# Reading a nanobody interface on a ParE-like toxin

A tryptophan sits beside a phenylalanine on one strand of our target, a bacterial ParE-like toxin domain-containing protein. Neighbouring strands, helices and loops complete the site with a mix of hydrophobic and charged side chains.

The target sequence: MNSRTTIQFRKLFADLPEQVQEQTRSAYRQFTKDPTHPSLRFKKVHPDLPIYSARISKNYRAVGQLDGDTIIWFWVGSHAEYDKLLGQL

The starting binder, a 118-residue nanobody: EVQLVESGGGLVQPGGSLTLSCAASGSIVEDSLMAWYRQAPGKKRELVAGIYPEGISYYMDSVKGRFTISRDNAKNSVYLQMNSLRAEDTAVYYCAALDLLSLDRLYWGQGTLVTVSS

Computed backbone of the complex, before any changes:
């Protein structure tokens, strides 16, 4: 499974605390190695849209859209903001 | 502060085509998930199509293959090309925007009426 990020993802990433940025890089490397690794909790989170989430840490999540064999990460943020995003989709 | 204005609705015969436009008053489209919804009389508003900032789009099954959503960030606009129209496509069509950077609110236009009738 291939992976890329959008401009919006990178803008959100830049605003994360430095420690969370490193956790995000670590999760991205793990995803590239093995997207089924249990720590990632990679799963579909919308009943109709091809939208998936992955765990960055206890309090942070990333969200992407699956397009063919590529996951396109368009959002990253706190778990509270993640819940808000999912409620608006 | 942000306004979405739909246009292009009207009366069209079954099998016909129509293009809807949505113009935003602010520079919101580039960073937003944009979508078209529709609401037929007596029914709930339903999603029709959506498009991400990177131009990736998706459609509900009922319109797949007949409708095409597109965006033009330079014009701060979103479009819905509707082909092979059917009577069941009759509805008020709404443009919606969700700013992915803030998640502040879902913005809605006032709607444009599409009537498919002989």
């Amino acid at each position: 499974m291939n992976s890329r990020t959008t401009i919006q993802f990178r803008k959100l990433f830049a605003d994360l605390p430095e420690q969370v940025q490193e956790q995000t890089r670590s999760a991205y490397r793990q995803f590239t190695k093995d997207p089924t690794h249990p720590s990632l909790r990679f799963k579909k989170v919308h009943p109709d849209l091809p939208i998936y989430s992955a765990r960055i840490s206890k309090n942070y999540r990333a969200v992407g859209q699956l397009d063919g064999d590529t996951i396109i990460w368009f959002w990253v943020g706190s778990h509270a903001e993640y819940d808000k995003l999912l409620g608006q989709l | 502060e942000v306004q979405l204005v739909e246009s292009g609705g009207g009366l069209v015969q079954p099998g016909g085509s129509l293009t809807l436009s949505c113009a935003a008053s602010g520079s919101i489209v580039e960073d937003s998930l944009m979508a078209w919804y529709r609401q037929a009389p007596g029914k709930k508003r339903e999603l029709v199509a959506g498009i991400y900032p990177e131009g990736i789009s998706y459609y509900m099954d009922s319109v797949k293959g007949r409708f095409t959503i597109s965006r033009d960030n330079a014009k701060n606009s979103v479009y819905l090309q509707m082909n092979s129209l059917r009577a069941e496509d009759t509805a008020v069509y709404y443009c919606a925007a969700l700013d992915l950077l803030s998640l502040d609110r879902l913005y809605w236009g006032q709607g444009t009426l599409v009537t498919v009738s002989s």

Every structure here is predicted, and every verdict on binding is computed from those models rather than measured. Each mutant is compared with the parent, meaning the best design so far. Residues are numbered sequentially along each chain, not by an antibody scheme.

1. What does D31->L do in the binder's CDR1? The aspartate rests against target Q8, hydrogen bonds to it and forms a salt bridge with target K11. The mutant ranks worse, and its binding mode cannot be modelled reliably. Leucine is roughly similar in shape but can make neither polar interaction, which probably accounts for the drop.

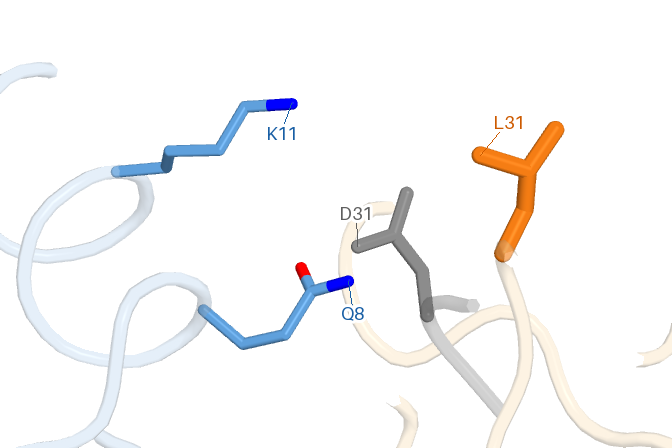
Binder D31->L beside target Q8 and K11, with the old side chain in gray, the new one in orange and target residues in blue. Throughout, dashed lines are the polar contacts of just the one model drawn; the text counts only contacts that most of the models share.

2. How does L101->G fare in CDR3? This binder leucine lies against Q8, K11 and L12 on a target helix. Predicted affinity falls sharply. There is no trustworthy model of the new contacts, but glycine presumably leaves that helix face uncovered and may also loosen the loop.

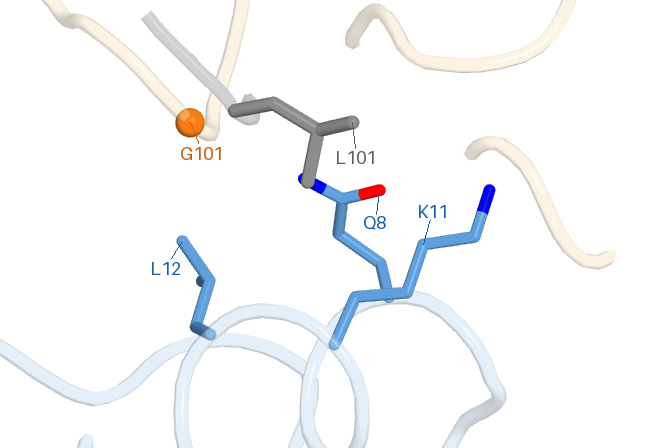
Binder L101->G, shown with target Q8, K11 and L12.

3. What about L100->Y, one step back along the binder's loop? The leucine touches the ring of target F74. The change is predicted to be strongly deleterious, and the binder's placement becomes uncertain. Aromatic rings often pair well, but a tyrosine needs room and a partner for its hydroxyl, and this spot may offer neither.

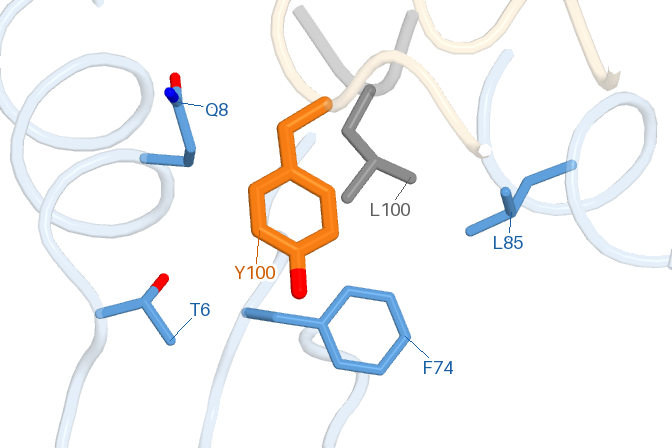
Binder L100->Y among target T6, Q8, F74 and L85.

4. How does CDR2 respond to I56->S? The binder's isoleucine makes a hydrophobic contact with I72 on a target strand. This mutant ranks far lower than the parent. No dependable arrangement of the complex emerges, though a reasonable guess is that serine is too short and polar to cover I72.

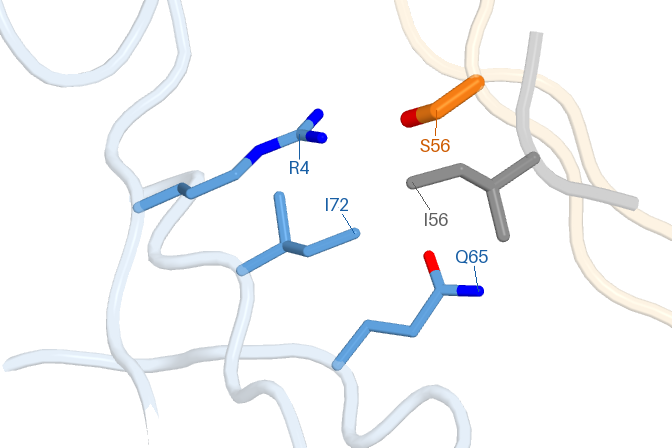
Binder I56->S near target R4, Q65 and I72.

5. What follows from L103->T in CDR3? The leucine nestles among target W75, E81, K84 and L85, while its backbone hydrogen bonds to K84 and Q88. The change is predicted to be neutral, and the parent stays. Threonine keeps the W75 contact and the backbone bond to Q88, and binder E30 gains a backbone bond to target Q8. These may be enough to offset the contacts given up.

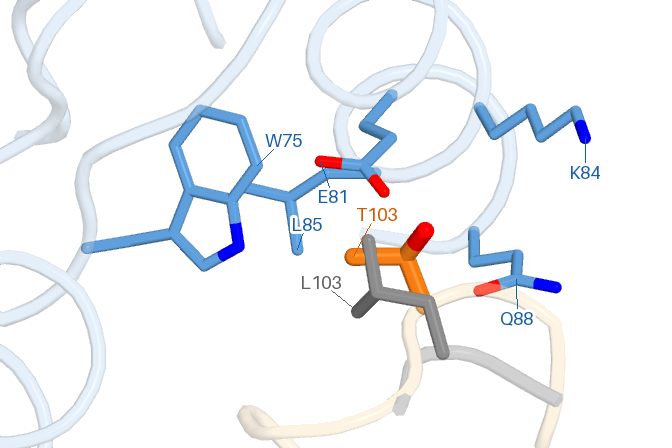
Binder L103->T with target W75, E81, K84, L85 and Q88.

6. Where does Y58->M rank? This CDR2 tyrosine leans on L49 in a target loop. Predicted affinity rises substantially, and the mutant becomes the parent. Methionine reaches target I51 and Q65, probably because a flexible chain can settle against the strands where a rigid ring cannot. Binder S57 and Y37 also gain hydrogen bonds to target Q65 and Q88, respectively. The gain comes despite some lost contacts and binder E46 moving near the like-charged target D48.

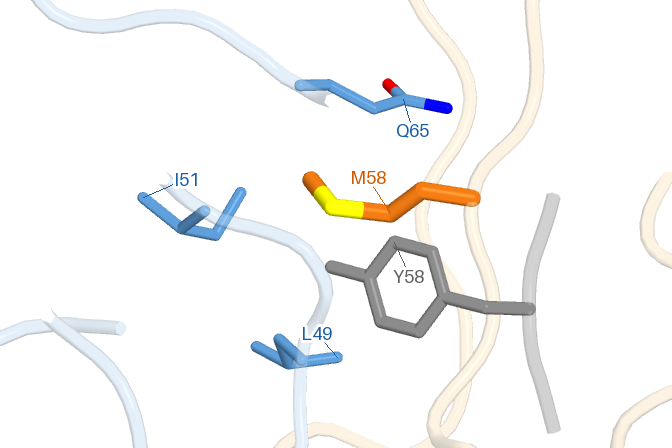
Binder Y58->M next to target L49, I51 and Q65.

7. What does I56->D do in this new parent? The binder's isoleucine still sits against target I72. The mutant ranks much worse. Aspartate forms a salt bridge with target R4 but lets go of I72. Farther away, binder D31 loses its bridge to target K11, and binder L98 and L106 come off target Q88. Such scattered losses suggest that the whole binder shifts, at a cost the new charge pair cannot repay.

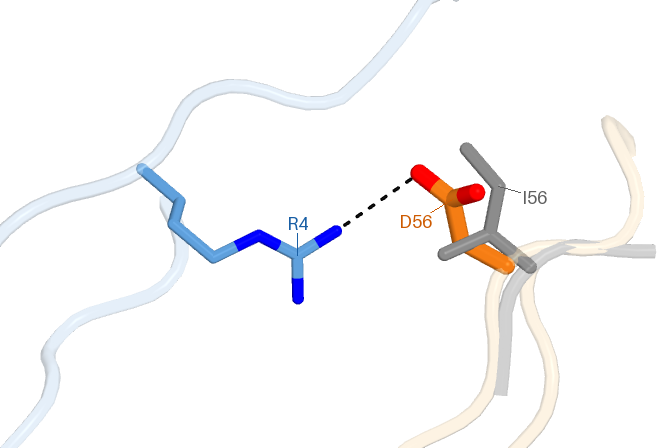
Binder I56->D and target R4, with the old binder laid onto the new pose.

8. How does M58->F compare with the parent? The binder's methionine lies across target I51 and Q65. The change is predicted to be highly deleterious. Phenylalanine touches only Q65, binder Y37 loses its bond to target Q88, and binder M60 leaves target D48. Since phenylalanine and tyrosine both trail methionine, the likely trouble is the ring itself rather than tyrosine's hydroxyl.

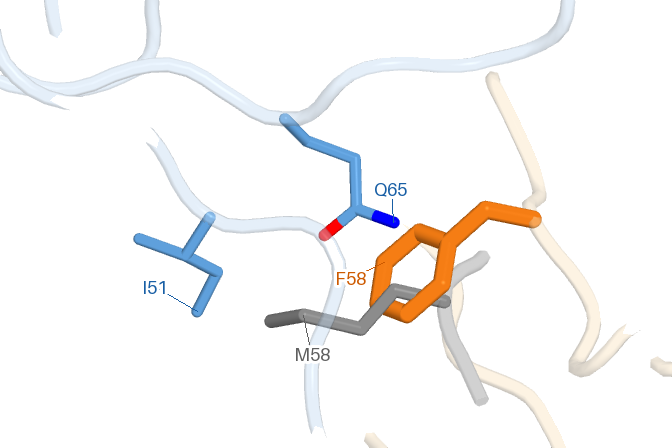
Binder M58->F beside target I51 and Q65.

9. What happens with Y52->L in CDR2? The tyrosine hydrogen bonds to target Q65 and contacts target F74. This mutant ranks higher and is carried forward. Leucine keeps the F74 contact without the hydrogen bond. Elsewhere some contacts lapse, but binder L47 and M58 now meet target H46 and L49, respectively, and the backbone of binder L100 bonds to target W75. The smaller side chain seems to let the surrounding surfaces fit together better.

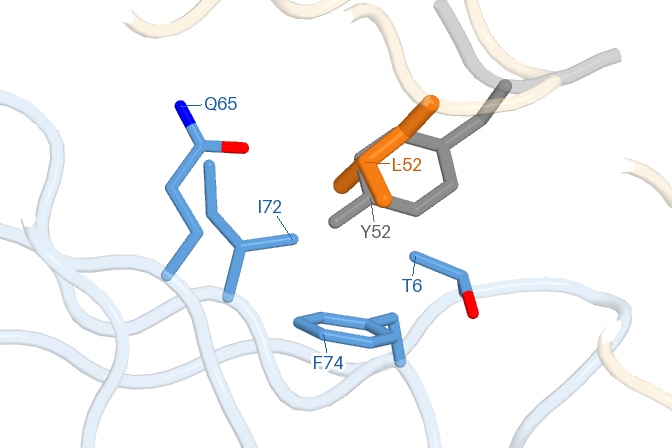
Binder Y52->L among target T6, Q65, I72 and F74.

10. What is the effect of E54->A, also in CDR2? The glutamate forms a salt bridge with target R4, rests on T6 and hydrogen bonds to the backbone of I7. Predicted affinity falls. Alanine makes no consistent contact with the target, and binder L47 slips off target H46. Reaching the start of the target chain probably takes the length and polar tip that alanine lacks.

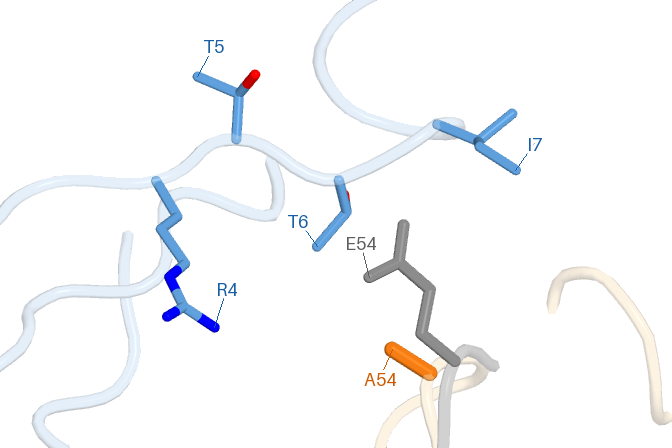
Binder E54->A alongside target R4, T5, T6 and I7.

11. Does L106->S move the ranking? This CDR3 leucine sits against Q88, near the end of the target chain. The mutant ranks lower. Serine only grazes Q88, and binder L103 loses its backbone bond to target K84. Binder Y37 and L100 pick up contacts with target Q88 and Q8, but these apparently do not make up for the leucine.

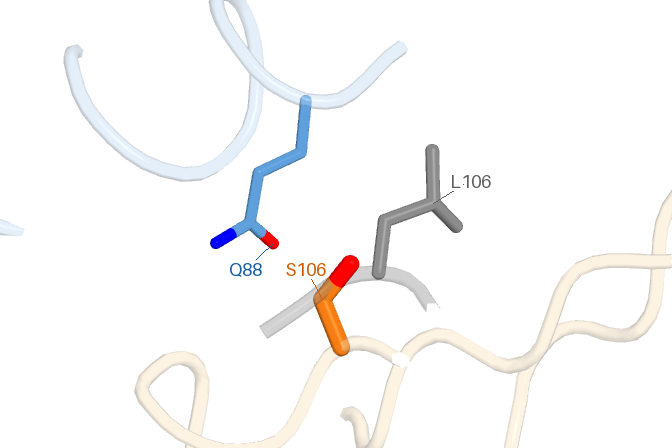
Binder L106->S next to target Q88.

12. How does I56->D fare now that the parent carries L52? Once again, the isoleucine being replaced touches target I72. The change is predicted to be beneficial, and this mutant takes over as parent. Aspartate bridges to target R4 while staying against I72, despite the like charge of target D67 nearby, and nothing is lost elsewhere. Only Y52->L separates this design from mutant 7, so the smaller neighbour plausibly lets aspartate reach R4 without displacing the binder.

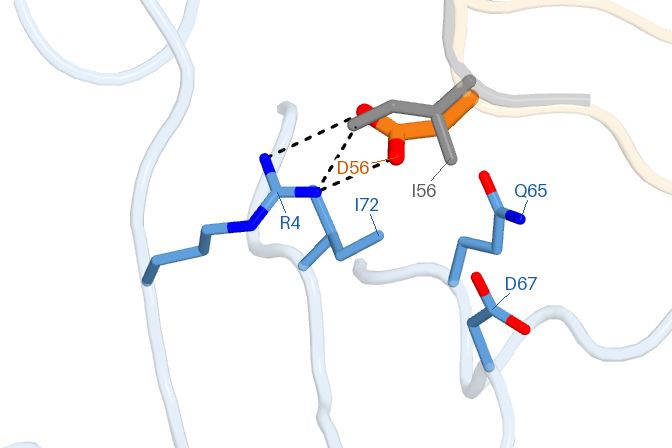
Binder I56->D with target R4, Q65, D67 and I72.

13. What does D31->P bring to CDR1? The aspartate still touches and hydrogen bonds to target Q8 and pairs with target K11. The result ranks worse than the parent. Proline merely brushes Q8 and has no charge to offer K11. Together with the leucine mutant, this points to a need for polar contacts here, although proline could also strain the loop.

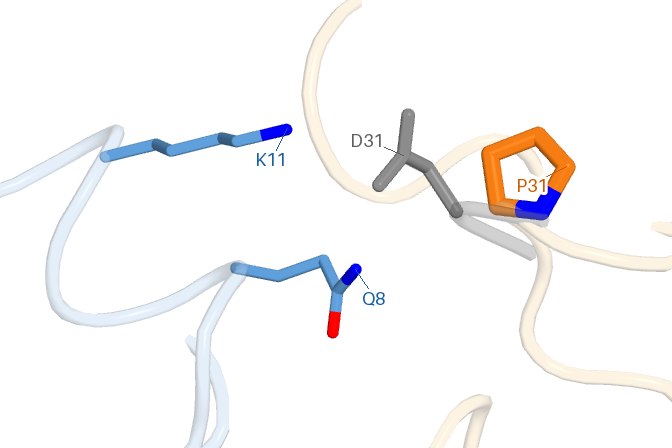
Binder D31->P beside target Q8 and K11.

14. What comes of L103->W? The binder's leucine contacts target W75, E81, K84 and L85, with backbone bonds to K84 and Q88. Predicted affinity falls. Tryptophan keeps W75, E81 and K84 but loses L85 and the backbone bonds, and the bridge from binder D31 to target K11 breaks. Given that the smaller threonine is tolerated, the large ring probably props the loop away from the target helix.

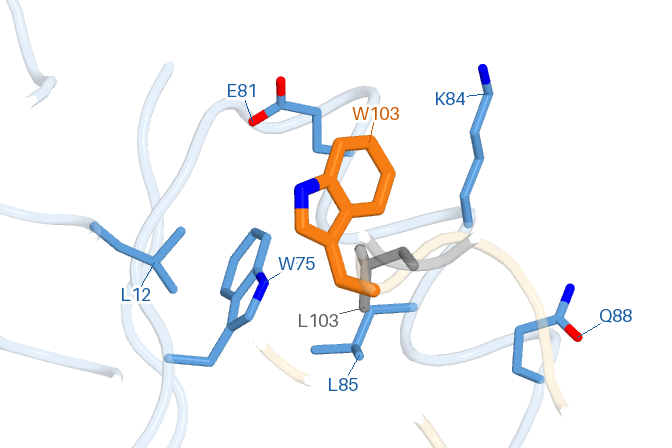
Binder L103->W among target L12, W75, E81, K84, L85 and Q88.

15. Where does D56->G land? The binder's aspartate pairs with target R4 and touches I72, with the negatively charged D67 close by. It lands lower in the ranking. Glycine makes only glancing contact with target Q65, and binder L47 parts from target H46. Any relief from charge repulsion seems to be outweighed by losing both R4 and I72.

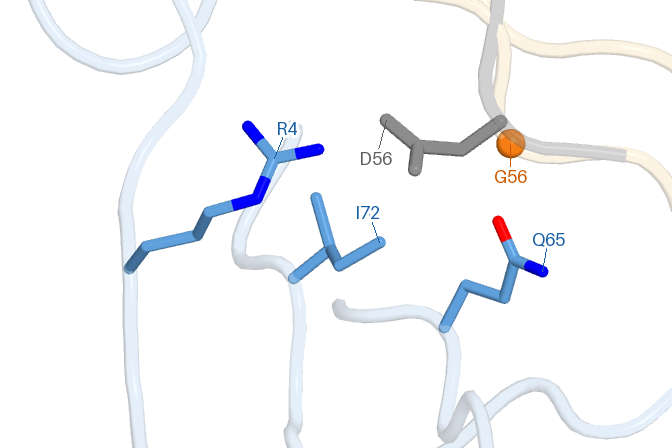
Binder D56->G near target R4, Q65 and I72.

16. How does M58->Y, a return to the starting residue, play out in the altered CDR2? Methionine by now contacts target L49, P50, I51 and Q65. The mutant ranks far worse, and the prediction cannot place it with any certainty. The preference for methionine thus survives the changes at binder positions 52 and 56, consistent with a patch that suits a flexible chain better than a ring.

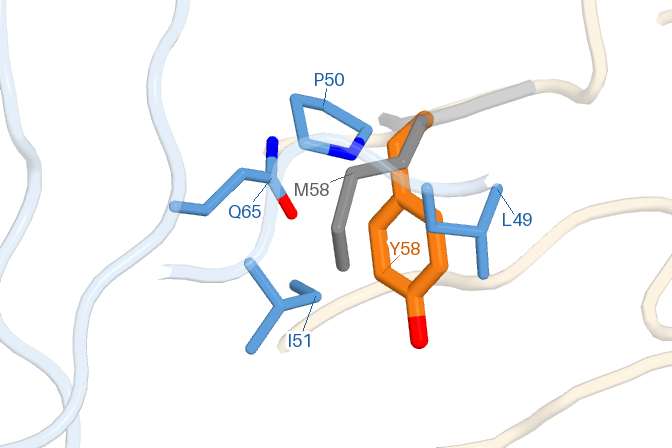
Binder M58->Y with target L49, P50, I51 and Q65.

17. What does L101->D do in CDR3? The leucine covers target Q8, L12 and the positively charged K11. Predicted affinity falls steeply. Instead of pairing with K11, the aspartate ends up near the like-charged target D15, and binder D31 loses its hold on Q8 and K11, though binder L100 gains contact with target W75. As with glycine, lost hydrophobic cover is the likely cause, here perhaps compounded by repulsion.

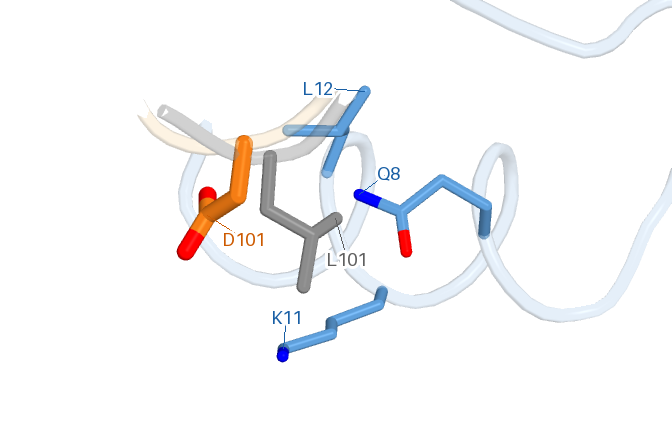
Binder L101->D beside target Q8, K11 and L12.

18. How does the neighbouring change L100->D turn out? In this parent, the binder's leucine touches target Q8 and F74, and its backbone bonds to target W75. The change is predicted to be severely deleterious. The model is too uncertain to read new contacts from, but burying a charge against F74 would probably be costly. With tyrosine also ranking far lower, both shape and hydrophobicity appear to matter here.

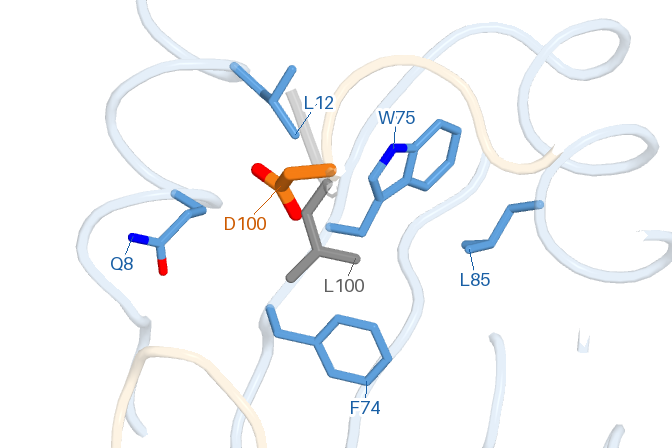
Binder L100->D laid onto the earlier design's pose, with target Q8, L12, F74, W75 and L85.

The best design overall is mutant 12, which carries Y52->L, I56->D and Y58->M, all in CDR2. It ranks far better than the start, and its interface is predicted with confidence.

Its sequence: EVQLVESGGGLVQPGGSLTLSCAASGSIVEDSLMAWYRQAPGKKRELVAGILPEGDSMYMDSVKGRFTISRDNAKNSVYLQMNSLRAEDTAVYYCAALDLLSLDRLYWGQGTLVTVSS

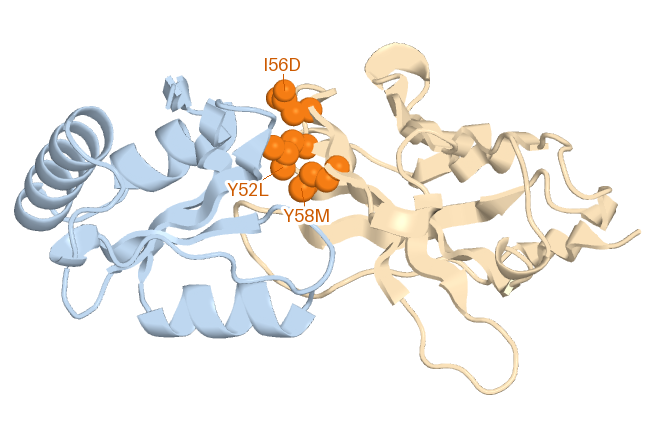
The whole final complex, with the target in pale blue, the binder in pale orange and the side chains that differ from the start as orange spheres.

So what does this target want from a binder? The predictions favor medium-sized, non-aromatic hydrophobic side chains at the heart of the interface. Binder L52 and L100 meet target F74, binder L101 covers the target helix at Q8, K11 and L12, and binder M58 fits against target L49, P50, I51 and Q65. Binder position 103, next to target W75, accepts leucine or threonine, while position 106 does better with leucine than serine.

Around that core, they favor acidic residues with specific partners: binder D31 for target Q8 and K11, binder E54 for the backbone of target I7, and binder D56 for target R4. The last is conditional, since aspartate outranks isoleucine only alongside binder L52, where it also stays in touch with target I72.

The predictions argue against aromatic rings at binder positions 52, 58, 100 and 103, aspartate at 100 or 101, nonpolar replacements at 31, and very small side chains at 54, 56 or 101. A new salt bridge here appears worthwhile only when the surrounding packing survives it.